# Designing a minibinder against a streptococcal toxin

The target is the Streptococcus toxin to DNA-damage-inducible protein J.

Target sequence: MAYKIVITPEAEEDLDQIYSYISQHFLSVQAADGTLANIKKTIVKLLEIPDLGIDVSNRLGRVFSESHRLRMILAGNYLVFYIVDQSSIVILRVLYQKRNWIELFKK

Starting binder: QKTREEALKKIDRFIDRFAELQEEFEEKGYDSEILYIVLEDLEKLLKDAIESGDDEEFEIVEAFFELFLESLEEILSQ

Here is the predicted structure of the unmutated complex.
């Protein structure tokens, strides 16, 4: 079965904000390009191994169905949240790992 | 402190188990490089949790290690 990557509007905006922050804060288009390339490299690996990300459905209280488990994979300092919907790997959010993501996992 | 020591021992056992699973991944023809990358990212989270002294952050990272191992075992069972 051939998988494809689908990036939601929310995830597209997340990636845009990451790029803008890095390019402005470090004044380096090179650093911003490198960061996006690393995130994309991780996402592309999901085409080979869709279930590589950890199942965070129970910890985050998101129970959709057995076929829509919320998964998360690390990409450097970023968390990539996704689901596998039949042959589509749907990227939902891309978040910086140190700040608000810890609060998502706290009880 | 006792709970943290027990968790670190569990993480060490997970890392040992990871090496075995990586060999199985390679035998099945998977590119195992991504597994190392994910493990390195988890170890960075662990270092950060230890430095912060936040017990809840540490427990979250421990759960990530457990869930990562479970994901790998499930992939290999298919």

All structures and outcomes here are model predictions, plausible but untested by experiment.

## L45F + D48N

On the binder's second helix, L45 rests against target L74, Q97 and W101, and D48 forms a salt bridge with target K98. This design ranks worse than the starting sequence, which remains the baseline. The model cannot place it reliably. Losing the charge pair may contribute, though the substitutions are not separated.

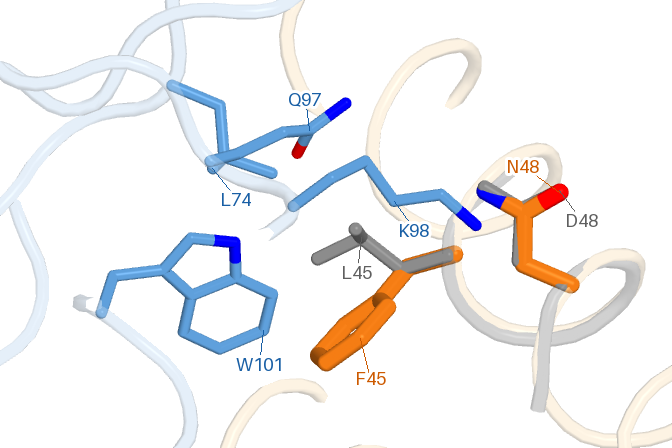
L45F + D48N overlaid on the baseline pose near target L74, Q97, K98 and W101, with old side chains gray, new ones orange and target residues blue. Only one of the repeated predictions is pictured each time, with dashes for its possible hydrogen bonds; the text counts only contacts that most of the models share.

## V38S + E56K

Binder V38 contacts target I73, while E56, on the third helix, meets K106 and hydrogen-bonds to the K107 backbone. The pair is predicted to be harmful, leaving the binding mode uncertain. Serine offers less nonpolar surface, and the new lysine may repel the target's lysines.

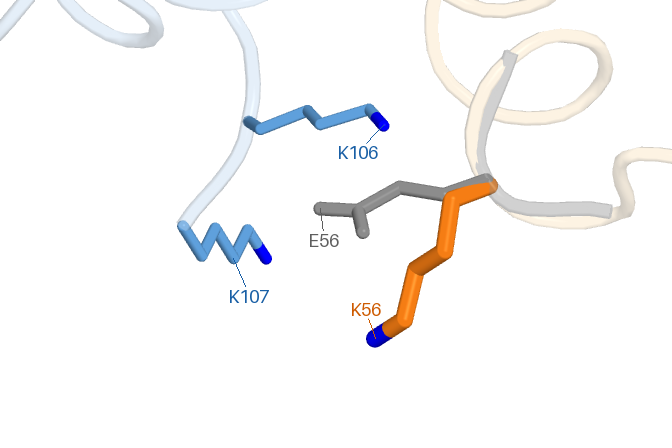
E56K overlaid on the baseline pose beside target K106 and K107.

## D48N + F68T

Binder D48 pairs with target K98, and F68 lies against target I54. The design is predicted to bind worse and has no dependable placement. Removing either the charge or the ring could be responsible.

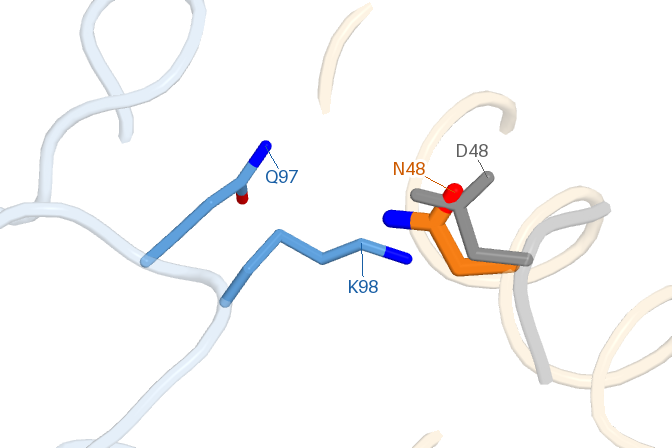
D48N overlaid on the baseline pose near target Q97 and K98.

## I37D + A63L

Binder I37 has no steady partner, and A63 only grazes target R59. This design ranks better and becomes the baseline.

D37 forms a salt bridge with target K45, taking over from binder D31, and L63 reaches R59. Elsewhere, binder I34 gains target E48 and I49 and F68 gains M72, while polar links to the target's tail are lost. Both substitutions plausibly help: an acid suits a nearby lysine, and leucine can lie along an arginine's hydrocarbon stem.

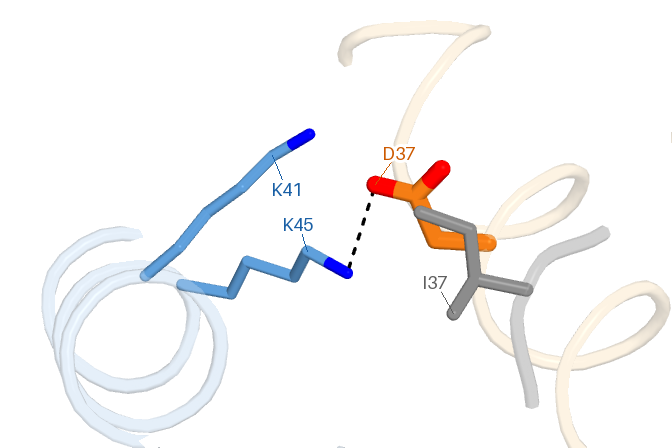
I37D with target K41 and K45.

## L45A + L67F + L72I

Binder L45 touches target L74 and Q97, L67 touches I54 and R59, and L72 brushes L52. Together the substitutions are predicted to be very harmful, and no clear binding mode emerges. Alanine may leave a gap, or the rigid ring at 67 may fit poorly.

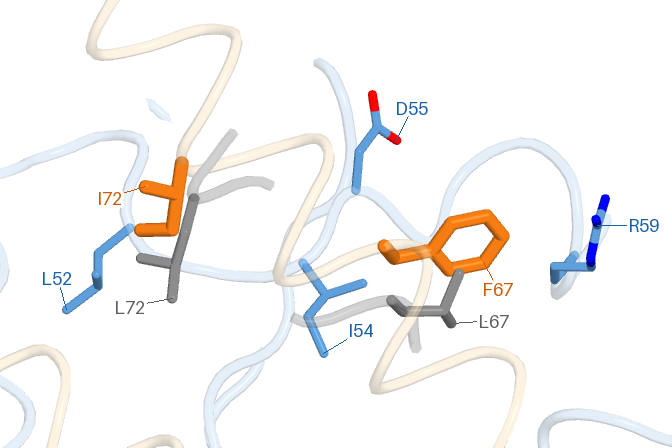
L67F + L72I near target L52, I54, D55 and R59.

## D37H + L72I + Q78R

Binder D37 holds the salt bridge to target K45, while L72 and the terminal Q78 lightly touch target L52 and D51, respectively. The combination is predicted to be harmless but no improvement, so the baseline stays.

H37 gives up the bridge, R78 makes one with target D51, and I72 remains marginal. One charge pair may compensate for the other.

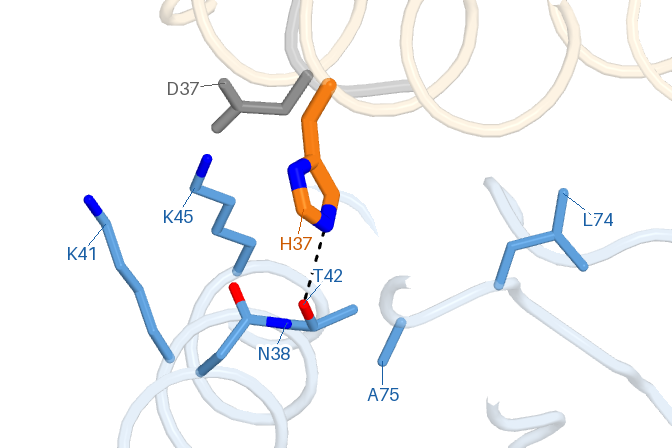
D37H among target K41, T42, K45 and L74.

## L45Q + L67I

Binder L45 lies against target L74 and Q97, and L67 against I54 and R59. The design ranks far worse, with its position unresolved. A polar amide probably suits target L74 poorly, and beta-branched isoleucine is less favorable than leucine in a helix.

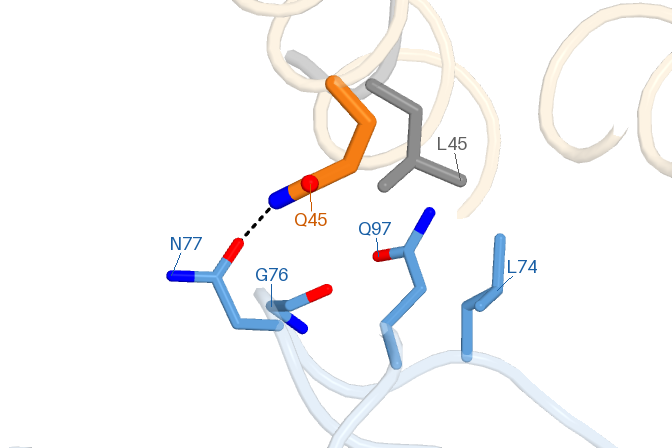
L45Q near target L74, G76, N77 and Q97.

## D54E + F68K

Binder D54, in a loop, has no stable contact, whereas F68 covers target I54, M72, I73 and L74. Predicted binding is much worse, and the model settles on no arrangement. The likelier cause is lysine, whose charge is costly to bury in a hydrophobic patch.

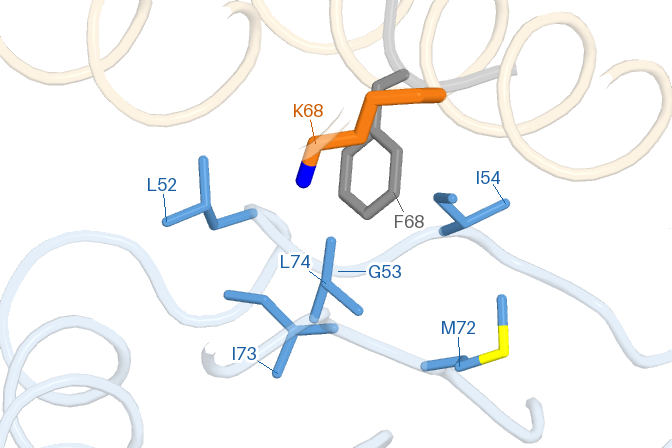
F68K beside target I54, M72, I73 and L74.

## D37V + F68K

Binder D37 pairs with target K45, and F68 occupies the patch around target M72. This design also ranks far worse and cannot be placed with confidence. The shared F68K strengthens the case against a charge there, although the lost acid may add to the damage.

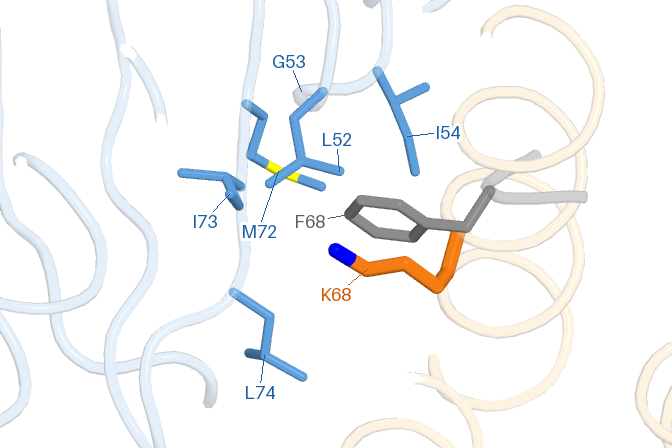
F68K with target L52, I54, M72 and L74.

## D31K + I34K + Q78H

The backbone of binder D31 hydrogen-bonds to target E48, despite their like charges. Binder I34 meets E48, I49 and L52, and Q78 skims D51. The set is predicted to be strongly harmful, yielding no trustworthy complex. Any attraction to E48 may be outweighed by putting lysine against nonpolar I49 and L52.

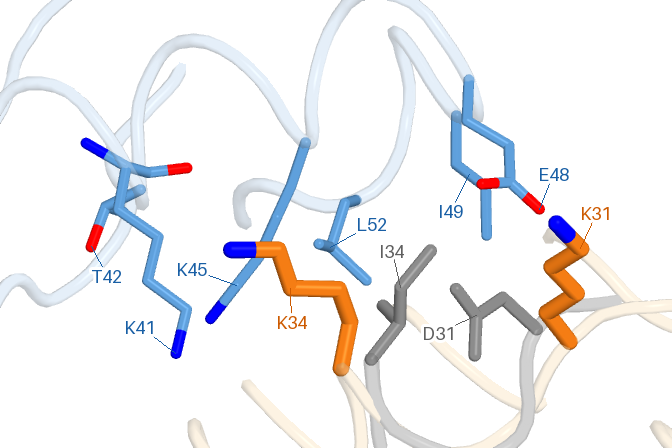
I34K + D31K overlaid on the baseline pose near target K45, E48, I49 and L52.

## L42V + I60V

Binder L42 contacts target L74, and I60 contacts W101. With both shortened, the design is predicted to bind worse.

V60 keeps its partner, but V42 hardly reaches L74, and binder F68 loses target M72 and L74. Despite gains elsewhere, the hydrophobic center probably fits more loosely.

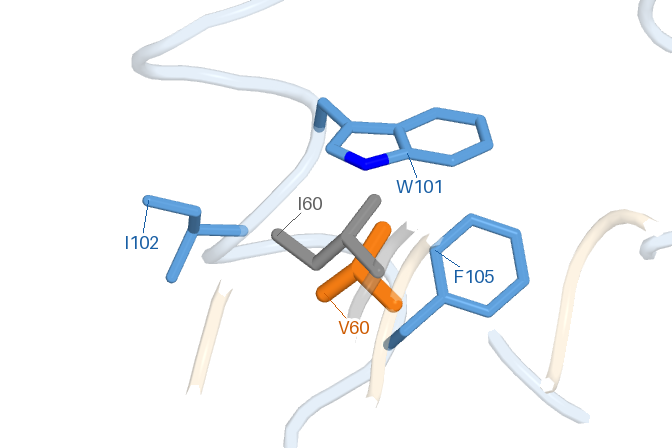
I60V with target W101, I102 and F105.

## D37N + D48E

Binder D37 bridges to target K45, while D48 in this baseline only brushes target N77. These conservative substitutions rank far worse, with no reliable placement. Asparagine cannot keep the salt bridge, and nothing obviously replaces it, but the longer acid at 48 may also matter.

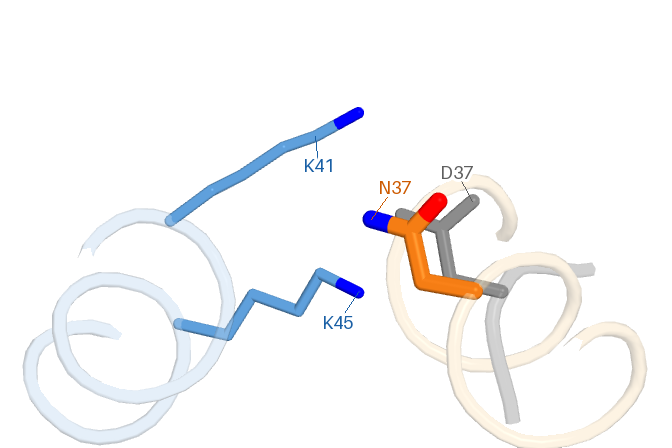
D37N overlaid on the baseline pose beside target K41 and K45.

## D41M + F68N

Binder D41 sits against target L74, which F68 also touches along with I54, M72 and I73. The predicted harm is large, and the binding mode is undefined. A small polar residue at 68 probably leaves the patch uncovered; methionine's share is unknown.

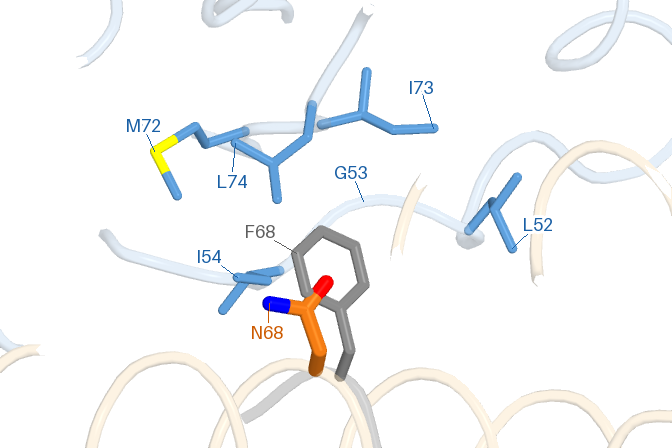
F68N near target I54, M72, I73 and L74.

## K44Y + F64I

Binder K44 grazes target N77, and F64 spans M72, L74 and W101. The design ranks worse.

Y44 makes only glancing contacts, and I64 retains just W101. Isoleucine appears too small to join the target's strand residues to its tryptophan as the ring does.

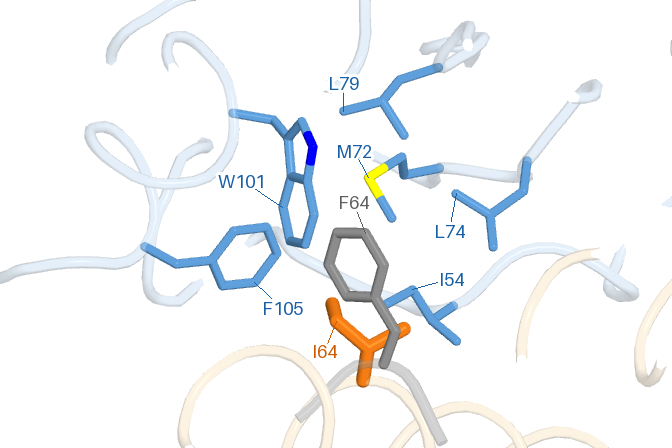
F64I with target M72, L74, L79, W101 and F105.

## L63P + I75Y

On the third helix, binder L63 meets target R59 and I75 meets D51. The model predicts far worse binding and finds no convincing complex. Proline probably disrupts the helix, obscuring whatever tyrosine does.

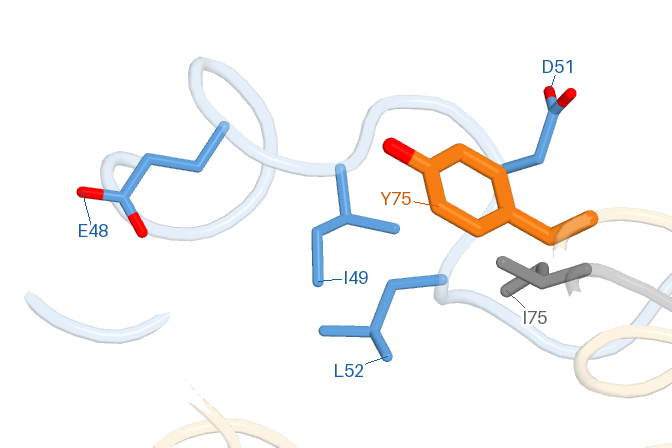
I75Y near target E48, I49, D51 and L52.

## L45F + S71N

Binder L45 touches target L74 and Q97, and S71 hydrogen-bonds to the D51 backbone. The design ranks far better and is the new baseline.

F45 reaches target L74, N77, L79 and W101. N71 bonds to the backbone of the target's D51, L52 and G53 and rests against I54, while binder E57 gains a salt bridge to K98. The ring seems to fill a hollow, and the amide, both donor and acceptor, suits an exposed loop backbone. L45F ranked worse alongside D48N in the starting sequence, so its value likely depends on context, or N71 supplies much of the gain.

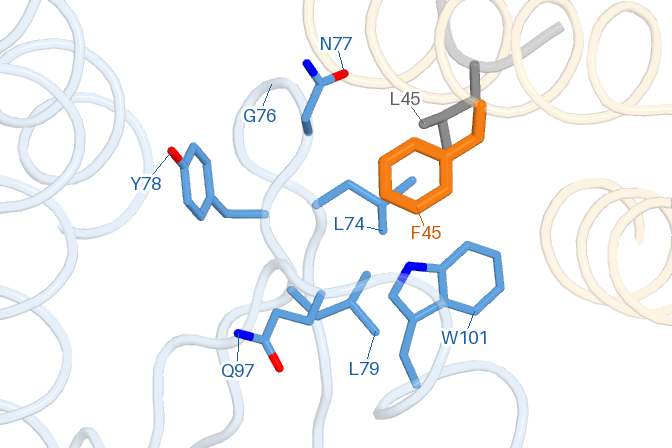
L45F among target L74, N77, Y78, L79 and W101.

## K44I + D48N + L67M

Binder K44 lightly touches target G76 and N77, D48 lightly touches N77 and K98, and L67 lies against I54. The set is predicted to be helpful and is carried forward as the baseline.

I44 settles against target G76, N48 hydrogen-bonds to N77, and M67 keeps I54. Unlike in the starting sequence, D48 has no salt bridge to lose, since binder E57 now pairs with K98. That may explain why the amide is acceptable here, though no single substitution can be credited.

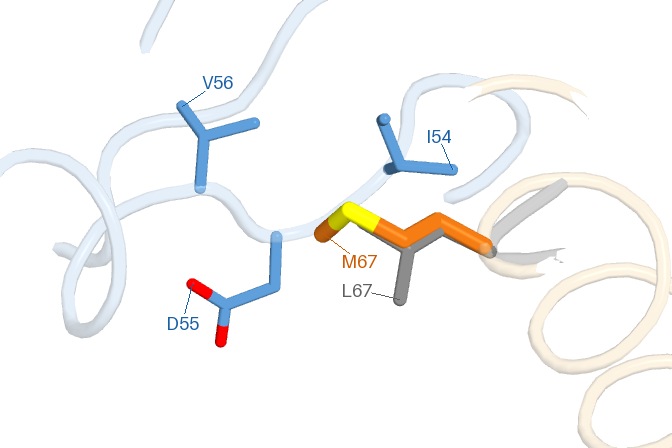
L67M beside target I54, D55 and V56.

## D41Y + N71S

Binder D41 touches target L74 and A75 and hydrogen-bonds to the G76 backbone, while N71 grips the loop from D51 to G53. This design ranks far worse, with no credible placement. Both backbone anchors are altered: tyrosine may be too bulky for the turn, and serine too short to match the amide's bonding.

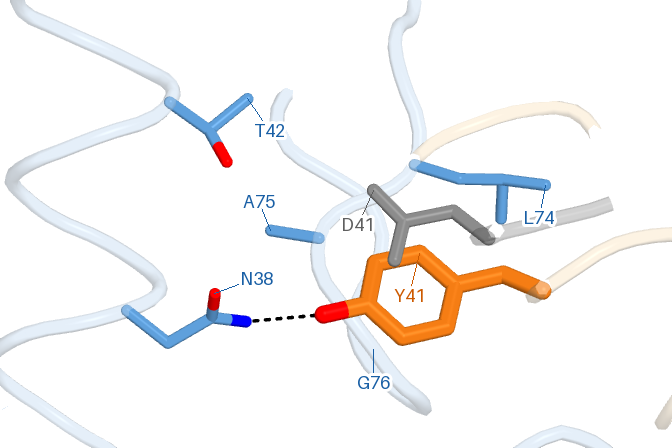
D41Y near target T42, L74, A75 and G76.

## D31Y + F68W

Binder D31 sits close to like-charged target E48, and F68 covers I54, M72, I73 and L74. The pair is predicted to bind worse, so the baseline stands.

Y31 keeps the backbone bond to E48, and W68 keeps the patch while adding a hydrogen bond to the target's L52 backbone. Binder E57 loses its bridge to K98, but the local contacts do not explain the decline.

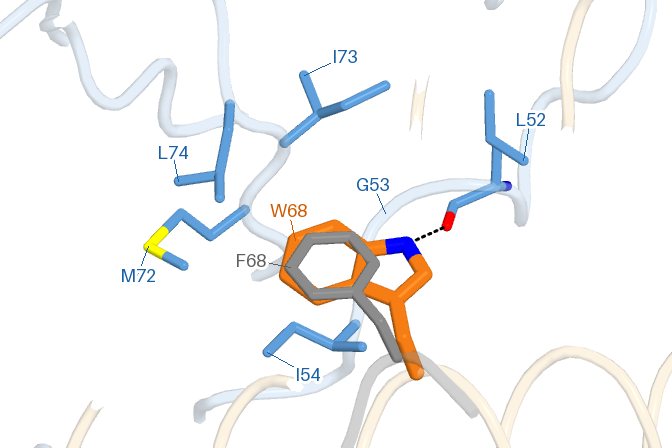
F68W with target L52, I54, M72, I73 and L74.

## The final design

The best design carries I37D + K44I + L45F + D48N + A63L + L67M + S71N. It ranks far better than the start, with a confidently predicted interface.

Final sequence: QKTREEALKKIDRFIDRFAELQEEFEEKGYDSEILYDVLEDLEIFLKNAIESGDDEEFEIVELFFEMFLENLEEILSQ

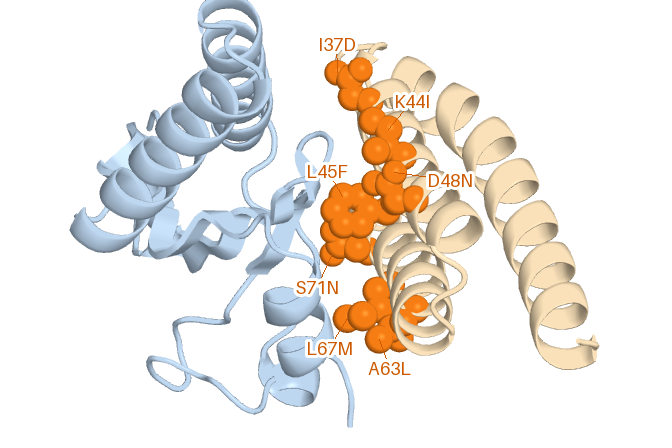
The final complex, with the target pale blue, the binder pale orange and side chains that differ from the start as orange spheres.

## What the target wants

The predictions favor a hydrophobic center. Phenylalanines at binder positions 45, 64 and 68 cover the target surface formed by I54, M72, L74, L79, W101 and F105. Binder L42, I60 and M67 support them, while I34 covers target I49 and L52, and L63 lies along R59.

Around this center, the model favors short polar side chains that meet the target's backbone: binder D41 at G76 and N71 at the loop from D51 to G53. Binder N48 adds a bond to N77. Acids at 37, 56 and 57 complement target K45, K106 and K98, although the bridge at 37 appears replaceable by one elsewhere.

The predictions disfavor smaller or polar residues in the center, lysine at 34, 56 or 68, proline within the third helix, and disturbing the backbone anchors. A larger ring at 68 shows no benefit in the pairing tried. Because every design combines substitutions, these preferences are inferences, and a residue's value can change with its neighbors.